# Designing a minibinder for a Sphingobium EthD domain protein

The target is an EthD domain-containing protein from an unclassified Sphingobium.

Target sequence: MKTKFIVLLKRKDGISPAEFRDHYENSHVPLGAKFIGHLLVHFSRHYPGMMADFTSDDWSTGRMGDEDAGCAYDAISIYEFRDEAAIAEMAEILKQPHVSQALSEDEKKFLDRAACRMGLCDVIEGSGMVAKQS

Starting minibinder: MRRRPYRLVDEEDGSTRNLRLQLMVLRHLVRIVRAAGAETPEIRDLRRRARRLARDLRDFMREEGLDSSELERIL

The predicted pose of the binder on its target:
Amino acid sequence: MKTKFIVLLKRKDGISPAEFRDHYENSHVPLGAKFIGHLLVHFSRHYPGMMADFTSDDWSTGRMGDEDAGCAYDAISIYEFRDEAAIAEMAEILKQPHVSQALSEDEKKFLDRAACRMGLCDVIEGSGMVAKQS
Amino acid sequence: MRRRPYRLVDEEDGSTRNLRLQLMVLRHLVRIVRAAGAETPEIRDLRRRARRLARDLRDFMREEGLDSSELERIL
């Protein structure tokens, strides 16, 4: 069974989506890579544009809701680890004071940390809806 | 046995993000170990890592005067 770590990020009040992306890509991602990058086999950042809900009747505006009804998050980041021991090692690394302090200090520059979410997800892979290529 | 310098609660804003990450990882490791049908070297290693993490969390919570009920429910 494969597990991924998923993080949902909300930008700090007063910064633009472009400022958020620039800081995340150029400062925070390299900082995180220094500490846990060796544990990962893949890491992706996803910056949602306009998001639609399933039930909204208001398609006439060309919007998927108002500004607050769009995507609640500015980035969705997905971490794929080598194995379960690497996930355990992430916990060991992240509890060290110099690591936790460095990450927290950088996060406060661009994140609304109270709005951010994180979780471990079980991943089911395979053909499912994807046709096998021969 | 001097105090551990782990900082799982942010001193400036009181954020428990790191503490919650530690608990989340512990819950995950315990789930894997309990679901295992055989004690492979990999499962034995994960059990050892889970025990270390649980001990460190319990020590931190005790030293900080934090309620450990959530930790004990995991274990």
């Amino acid at each position: 069974m494969k597990t991924k770590f998923i993080v949902l990020l909300k930008r700090k009040d007063g910064i633009s989506p472009a400022e958020f992306r620039d800081h995340y890509e150029n400062s925070h991602v390299p900082l995180g890579a220094k500490f846990i990058g060796h544990l990962l086999v893949h890491f992706s950042r996803h910056y949602p544009g306009m998001m639609a809900d399933f039930t909204s009747d208001d398609w006439s505006t060309g919007r998927m809701g108002d500004e607050d009804a769009g995507c609640a998050y500015d980035a969705i980041s997905i971490y794929e680890f080598r194995d379960e021991a690497a996930i355990a090692e992430m916990a060991e690394i992240l509890k060290q004071p110099h690591v936790s302090q460095a990450l927290s200090e950088d996060e406060k520059k661009f994140l609304d940390r109270a709005a951010c979410r994180m979780g471990l997800c079980d991943v089911i892979e395979g053909s499912g809806m994807v046709a096998k290529q021969s | 046995m001097r105090r551990r310098p782990y900082r799982l609660v942010d001193e400036e804003d009181g954020s428990t993000r790191n503490l919650r990450l530690q608990l989340m990882v512990l819950r995950h490791l315990v789930r894997i170990v309990r679901a295992a049908g055989a004690e492979t070297p990999e499962i034995r290693d994960l059990r050892r890592r889970a025990r270390r993490l649980a001990r460190d969390l319990r020590d931190f919570m005790r030293e900080e005067g934090l309620d450990s009920s959530e930790l004990e429910r995991i274990l």

Every structure and binding effect here is a computed estimate, presumably reasonable but never measured.

## The two helices

The first step changes the binder's L to Y at position 46, where leucine in the second helix rests against the target's E84 and A85. Is the variant predicted to be at least as good as the starting design?

No, it falls short. Tyrosine reaches the same residues, while the binder's distant D10 loses its salt bridges. The extra bulk may shift the binder without adding useful contact.

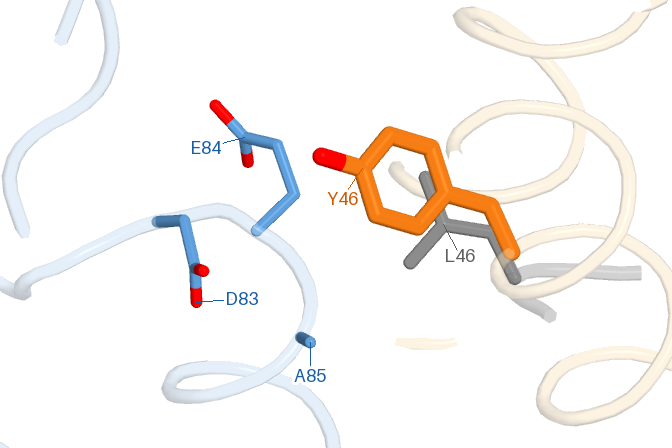
L to Y at position 46 beside the target's E84 and A85, with the old side chain gray, the new one orange and target residues blue. In every panel, a dashed line is a polar contact in that particular model; the description keeps to bonds found in a majority of the models.

Next comes R to W at position 17, in the first helix. The arginine pairs with the target's E107 and touches M118, but lies near the positively charged R113. Is this a predicted improvement on the running best?

Yes, and it carries forward. Tryptophan gives up the salt bridge and keeps the M118 contact. It probably helps by removing charge repulsion and offering methionine a broad, nonpolar face.

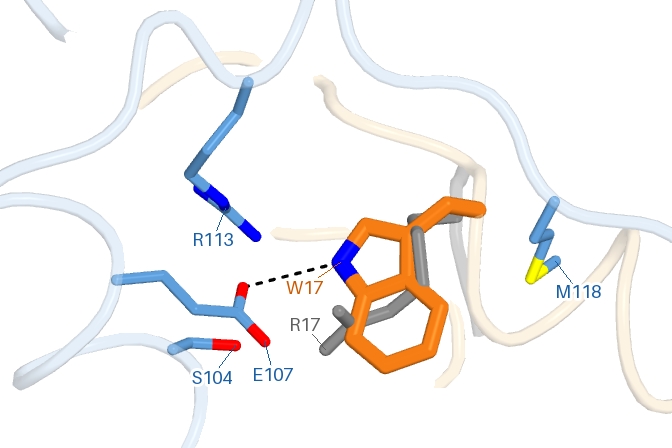
R to W at position 17, with the target's E107, R113 and M118.

## The N-terminal loop and the first helix

This step combines R to T at position 7, E to W at 12, Q to F at 22 and I to Y at 32. R7 grazes the target's K95 and S100, E12 pairs with K108, Q22 hydrogen-bonds to the A91 backbone, and I32 touches E84. Does the variant retain less predicted affinity?

Yes, much less. T7, F22 and Y32 all find contacts, but W12 has no lasting partner, and the binder's D10 also lets go of K108. Abandoning that lysine may be costly, though the edits cannot be separated.

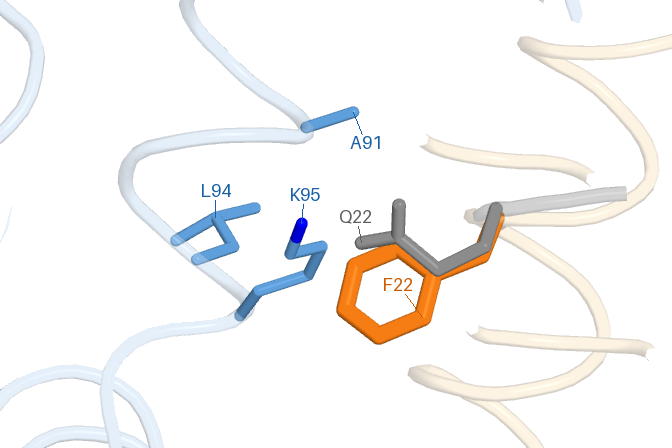
Q to F at position 22, with the target's A91, L94 and K95.

Now the loop takes P to R at position 5, L to Y at 8 and E to P at 11. P5 brushes the target's P97, L8 leans on K95, and E11 has no regular partner. Would the modelled binder be stronger or weaker?

Stronger, so all three edits stay. Y8 still lies against K95, and the binder's R7 gains a backbone hydrogen bond to K95 and contact with P97. The loop may be better seated, perhaps stiffened by proline.

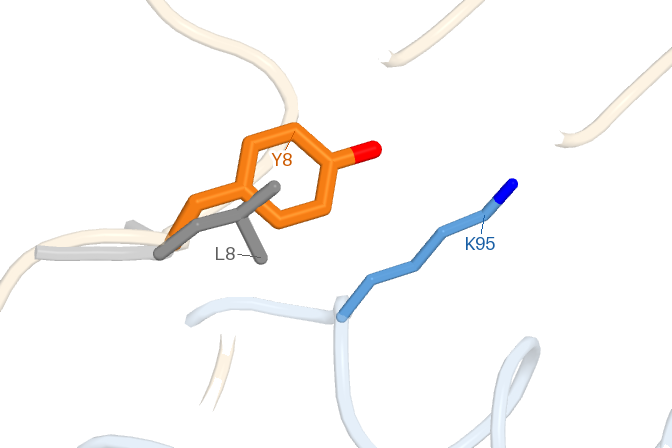
L to Y at position 8, beside the target's K95.

The next edits are T to S at position 16, Q to N at 22, L to M at 53 and S to P at 68. Q22 touches the target's A91 and K95, L53 skims A91, and the other two make no consistent contact. Is the result expected to match the running best?

Yes, and it surpasses it, becoming the new running best. N22 and the binder's Y8 now both hydrogen-bond to K95, while the binder's D56 loses its salt bridge there and its Y6 bonds to the target's E92. This polar network may explain the gain, though no edit is isolated.

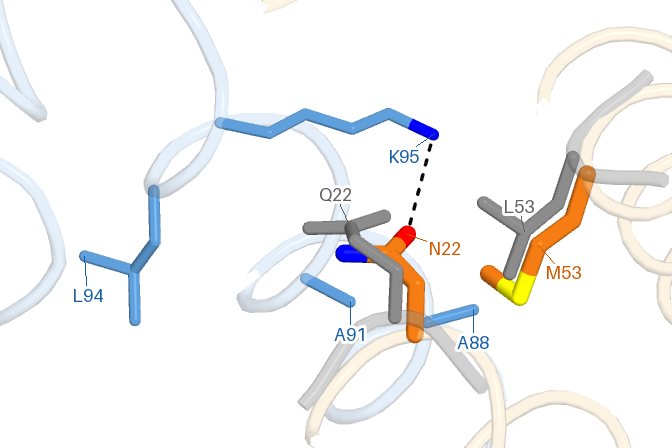
Q to N at position 22 and L to M at 53, with the target's A88, A91, L94 and K95.

## Around the target's K95, K108 and R113

The binder's D10 forms salt bridges with the target's K108 and R113. Does D to N at position 10 improve predicted binding?

No, it is a step backward. Asparagine only grazes S104 and K108, and the binder's R7 loses its hydrogen bonds to S100. Since the two side chains are similar in shape, the missing charge is the likely cause.

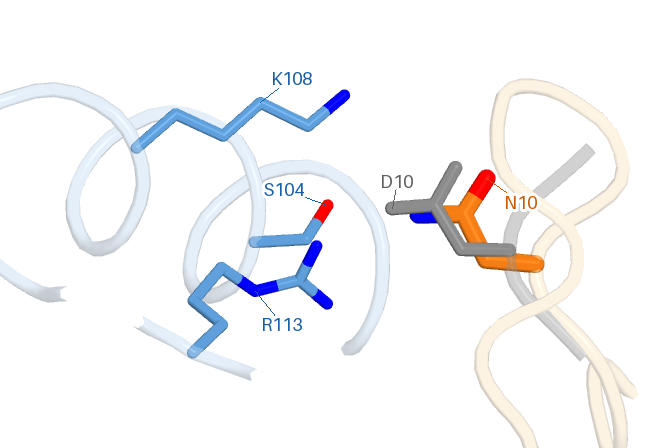
D to N at position 10, with the target's S104, K108 and R113.

Another step makes Y to E at position 6, D to Y at 10, W to M at 17 and D to M at 45. Y6 lies along the target's E92, K95 and Q96, D10 holds its salt bridges, W17 covers R117 and M118, and D45 brushes A85. Is affinity predicted to drop?

Yes, sharply. E6 makes only glancing contacts, Y10 trades salt bridges for packing, and M17 keeps only M118. M45 settles against A85, apparently too little compensation.

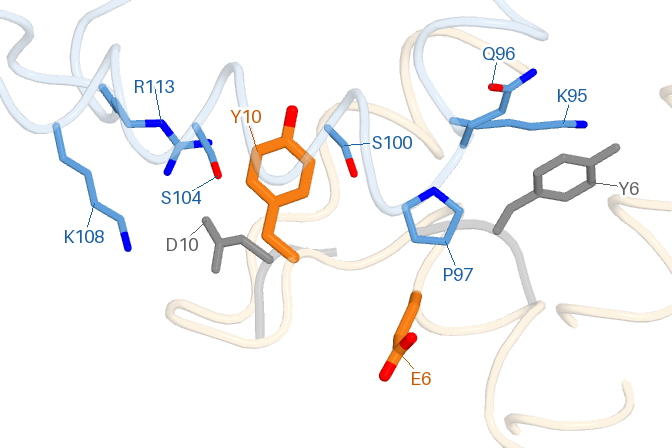
D to Y at position 10 and Y to E at 6, with the target's K95, S100, K108 and R113.

Consider R to V at position 5, W to S at 17 and N to V at 22. R5 skims the target's P97, W17 covers R117 and M118, and N22 bonds to K95. Would the computed binding be stronger or weaker?

Much weaker. V5 finds no partner, S17 hardly reaches M118, and V22 touches K95 without a hydrogen bond. Lost packing and lost polar contact plausibly both contribute.

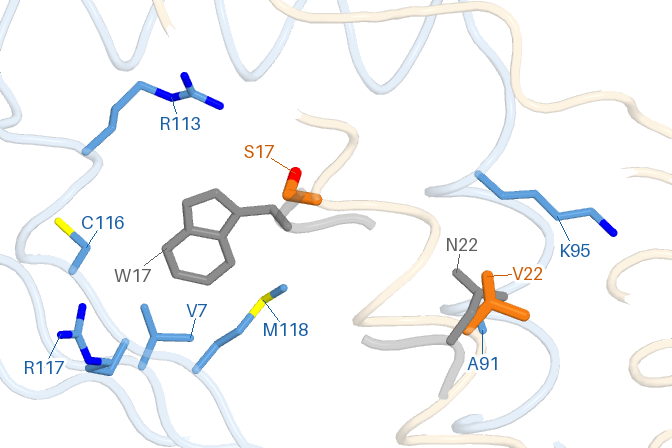
W to S at position 17 and N to V at 22, with the target's K95, R117 and M118.

The binder's Y8 both rests on and hydrogen-bonds to the target's K95. With Y to F at position 8, does the prediction at least equal the running best?

No, it falls far short. Phenylalanine keeps the packing but lacks the hydrogen bond, and the binder's Y6 moves from E92 and K95 toward S100, Q101 and S104. One hydroxyl seems to help position the surrounding loop.

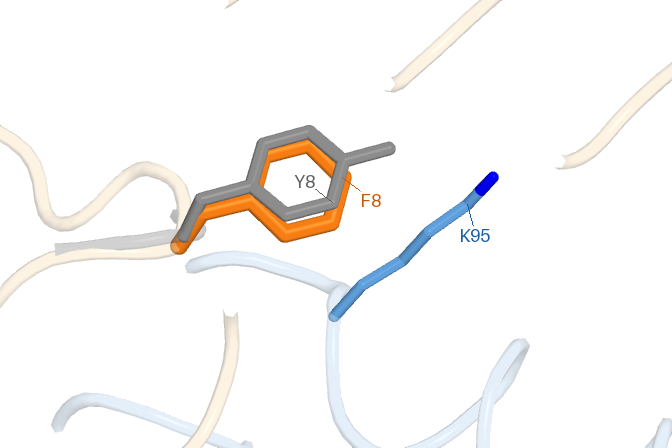
Y to F at position 8, beside the target's K95.

Next are Y to D at position 8, E to D at 12, S to M at 15 and R to Y at 31. Y8 holds the target's K95, E12 pairs with K108, S15 brushes R113, and R31 pairs with D122. Is this a predicted improvement?

No, it is a large setback. D8, M15 and Y31 have no lasting contacts, and D12 makes only a backbone hydrogen bond to R113. Losing anchors at both ends of the interface probably adds up.

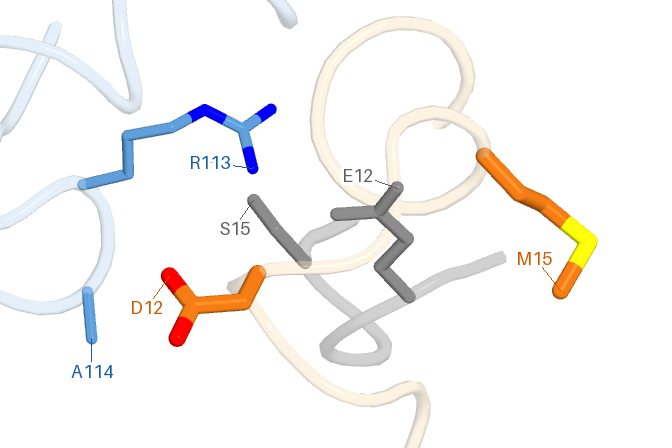
E to D at position 12 and S to M at 15, with the old binder overlaid on the new pose near the target's R113 and A114.

The binder's D13 forms a salt bridge with the target's R113. Does D to E at position 13 leave less predicted affinity?

Yes, far less. Glutamate reaches both K108 and R113, so its own contacts do not explain the result. The binder's Y6 loses E92 and K95, suggesting that the longer side chain displaces the loop.

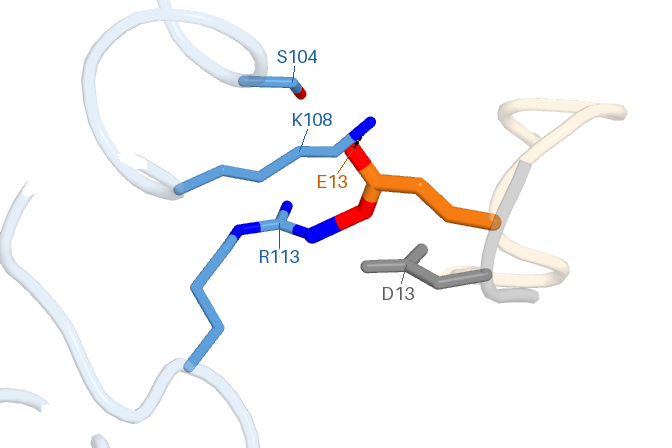
D to E at position 13, with the target's S104, K108 and R113.

This step brings R to Y at position 3, Y to L at 8, D to N at 13 and L to E at 21. R3 has no regular partner, Y8 holds the target's K95, D13 pairs with R113, and L21 nestles among F5, M90, A91 and M118. Is the modelled binder stronger or weaker?

Much weaker. Y3 stays unengaged, L8 lacks the hydrogen bond, N13 lacks the salt bridge, and E21 retains only M118. A charge in that nonpolar patch is probably unwelcome, though it is not tested alone.

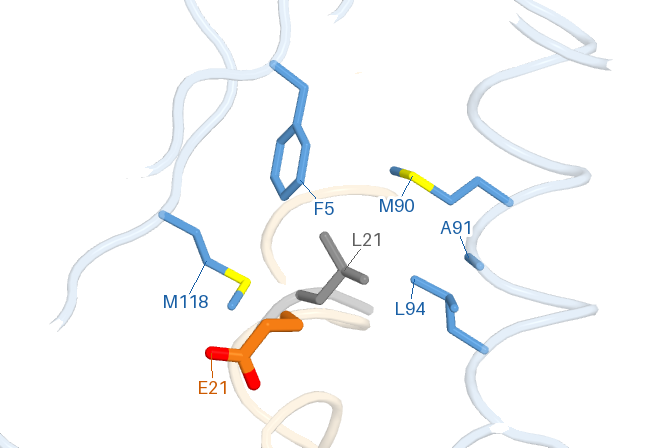
L to E at position 21, with the target's F5, M90, A91 and M118.

What about D to L at position 13, the aspartate paired with the target's R113? Is that predicted to keep up with the running best?

No, it falls short, though by less than glutamate does. Leucine lies against R113 and A114, while the binder's R7 loses its bonds to S100. The position seems to favor a side chain both short and acidic.

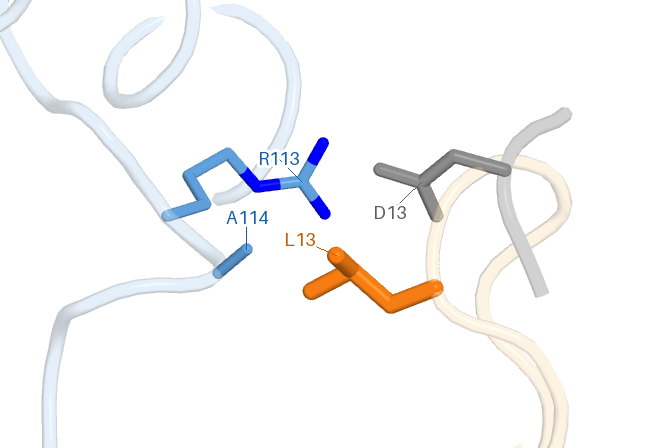
D to L at position 13, with the old binder overlaid on the new pose near the target's R113 and A114.

Now come Y to R at position 6, Y to T at 8 and D to E at 45. Both tyrosines touch the target's K95, Y6 also bonds to E92, and D45 grazes A85. Does predicted binding improve?

No, it declines steeply. None of the new residues keeps a dependable contact, and the binder's R7 loses its backbone bond to K95. The two rings may hold this stretch against the target.

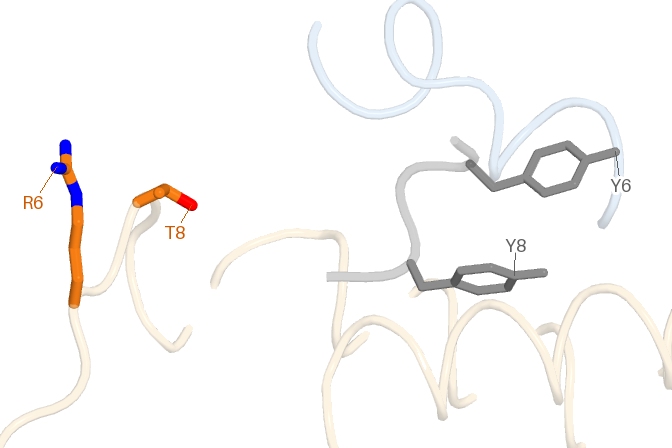
Y to R at position 6 and Y to T at 8, with the old binder overlaid on the new pose and no target residue close enough to draw.

## The first helix and its neighboring loop

This step makes R to M at position 4, Y to H at 6, N to L at 22 and L to M at 29. R4 has no regular partner, Y6 bonds to the target's E92, N22 bonds to K95, and L29 touches A88. Is less affinity expected?

Yes, much less. M4 and H6 make no lasting contact, L22 meets A91 and K95 without hydrogen bonding, and M29 keeps A88. Disrupting the network around K95 is a plausible cause.

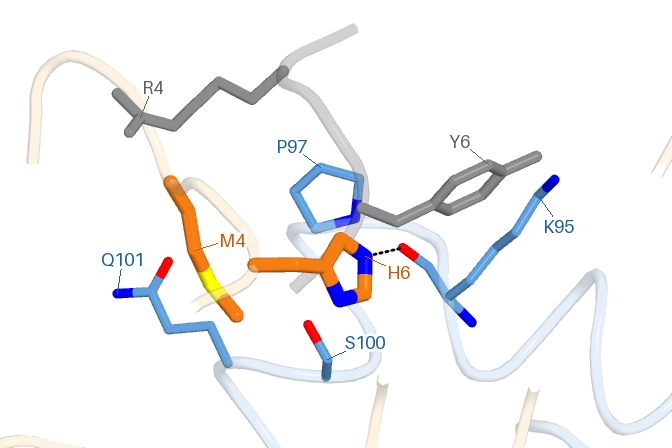
Y to H at position 6 and R to M at 4, with the old binder overlaid on the new pose near the target's K95, P97, S100 and Q101.

Take N to W at position 22, R to S at 31 and R to Y at 52. N22 bonds to the target's K95, R31 pairs with D122, and R52 has no consistent contact. Would predicted binding be stronger or weaker?

Far weaker. W22 leans on K95, while S31 and Y52 find no partner. The ring apparently cannot make up for the lost hydrogen bond and salt bridge.

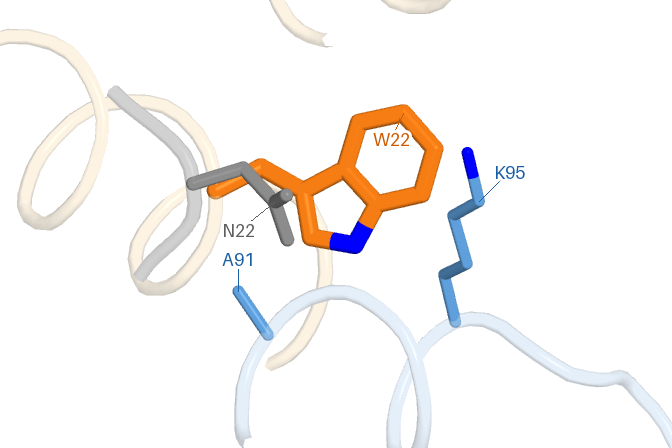
N to W at position 22, with the target's A91 and K95.

The first helix now receives N to T at position 18, R to P at 20, N to A at 22 and M to L at 24. N18 hydrogen-bonds to the target's L94 backbone and S100, R20 brushes M118, N22 bonds to K95, and M24 lies across M118, G119 and L120. Is the variant predicted to match the running best?

No, it falls far short. Its placement is too uncertain to assign new contacts. Proline may disrupt the helix, and losing both asparagines could compound that.

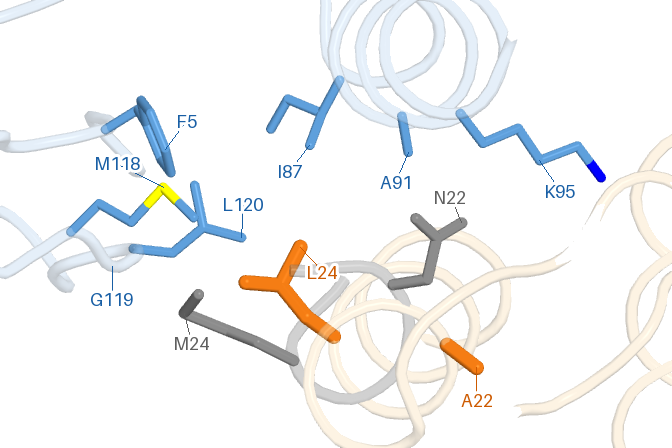
M to L at position 24 and N to A at 22, with the target's K95, M118, G119 and L120.

Next are Y to F at position 8, N to Q at 22 and M to I at 24. Y8 and N22 bond to the target's K95, and M24 spans M118 to L120. Is this an improvement in the prediction?

No, it is a large step backward. F8 only rests on K95, Q22 bonds to the A91 backbone instead, and I24 loses M118. Since F8 alone is already very costly, the other edits' effects remain unclear.

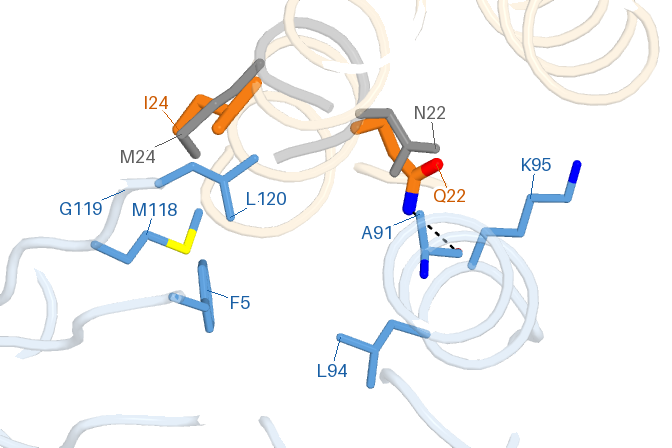
M to I at position 24 and N to Q at 22, with the target's A91, K95, M118 and L120.

Y to D at position 8, this time alone, replaces the ring that touches and bonds to the target's K95. Does the variant retain less predicted affinity?

Yes, far less. Aspartate pairs with R113 rather than K95, and the binder's Y6 and R7 lose their respective bonds to E92 and K95. The charge appears to pull the loop into another arrangement.

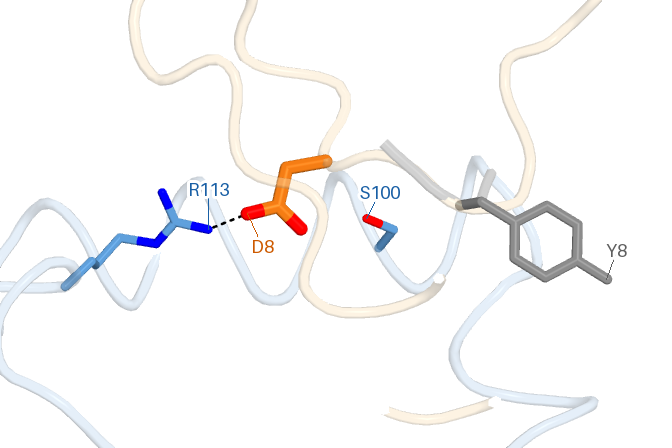
Y to D at position 8, with the old binder overlaid on the new pose near the target's S100 and R113.

## The whole interface

The best design comes from the fifth step and includes the edits of the second and fourth. It is predicted to bind far better than the start, with a confidently modelled interface.

Final sequence: MRRRRYRYVDPEDGSSWNLRLNLMVLRHLVRIVRAAGAETPEIRDLRRRARRMARDLRDFMREEGLDPSELERIL

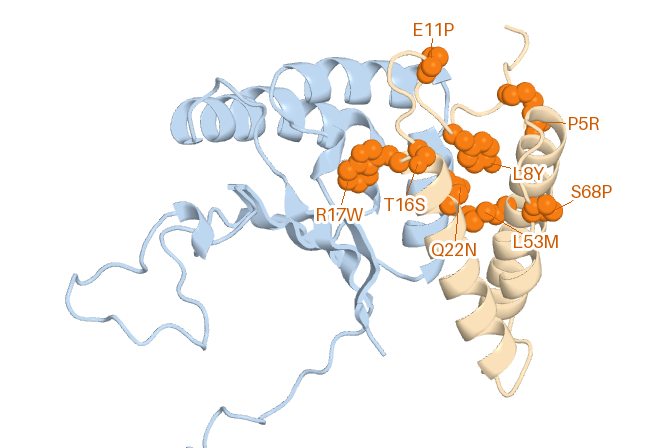
The final complex, with the target pale blue, the binder pale orange and side chains that differ from the start as orange spheres.

The predictions favor surrounding the target's K95 with side chains that both pack and hydrogen-bond: the binder's Y6, Y8, N18 and N22, supported by the backbone of R7. Tyrosine at position 8 has the clearest evidence. The target's K108 and R113 favor the acidic trio D10, E12 and D13, with aspartate preferred at 10 and 13.

Along the first helix, the predictions favor tryptophan over arginine at 17, and nonpolar residues at 21, 24 and 25 against the patch formed by the target's F5, I87, A91, M118 and L120. The binder's H28 and R31 add polar contacts with E84 and D122, although several of these roles rest only on modelled contacts or combined edits.

They disfavor removing the Y8 hydroxyl, neutralizing D10, lengthening D13 or enlarging L46 to tyrosine, and probably a charge at 21 or proline within the first helix. An extra salt bridge appears to be a poor trade when it unsettles the loop around the target's K95.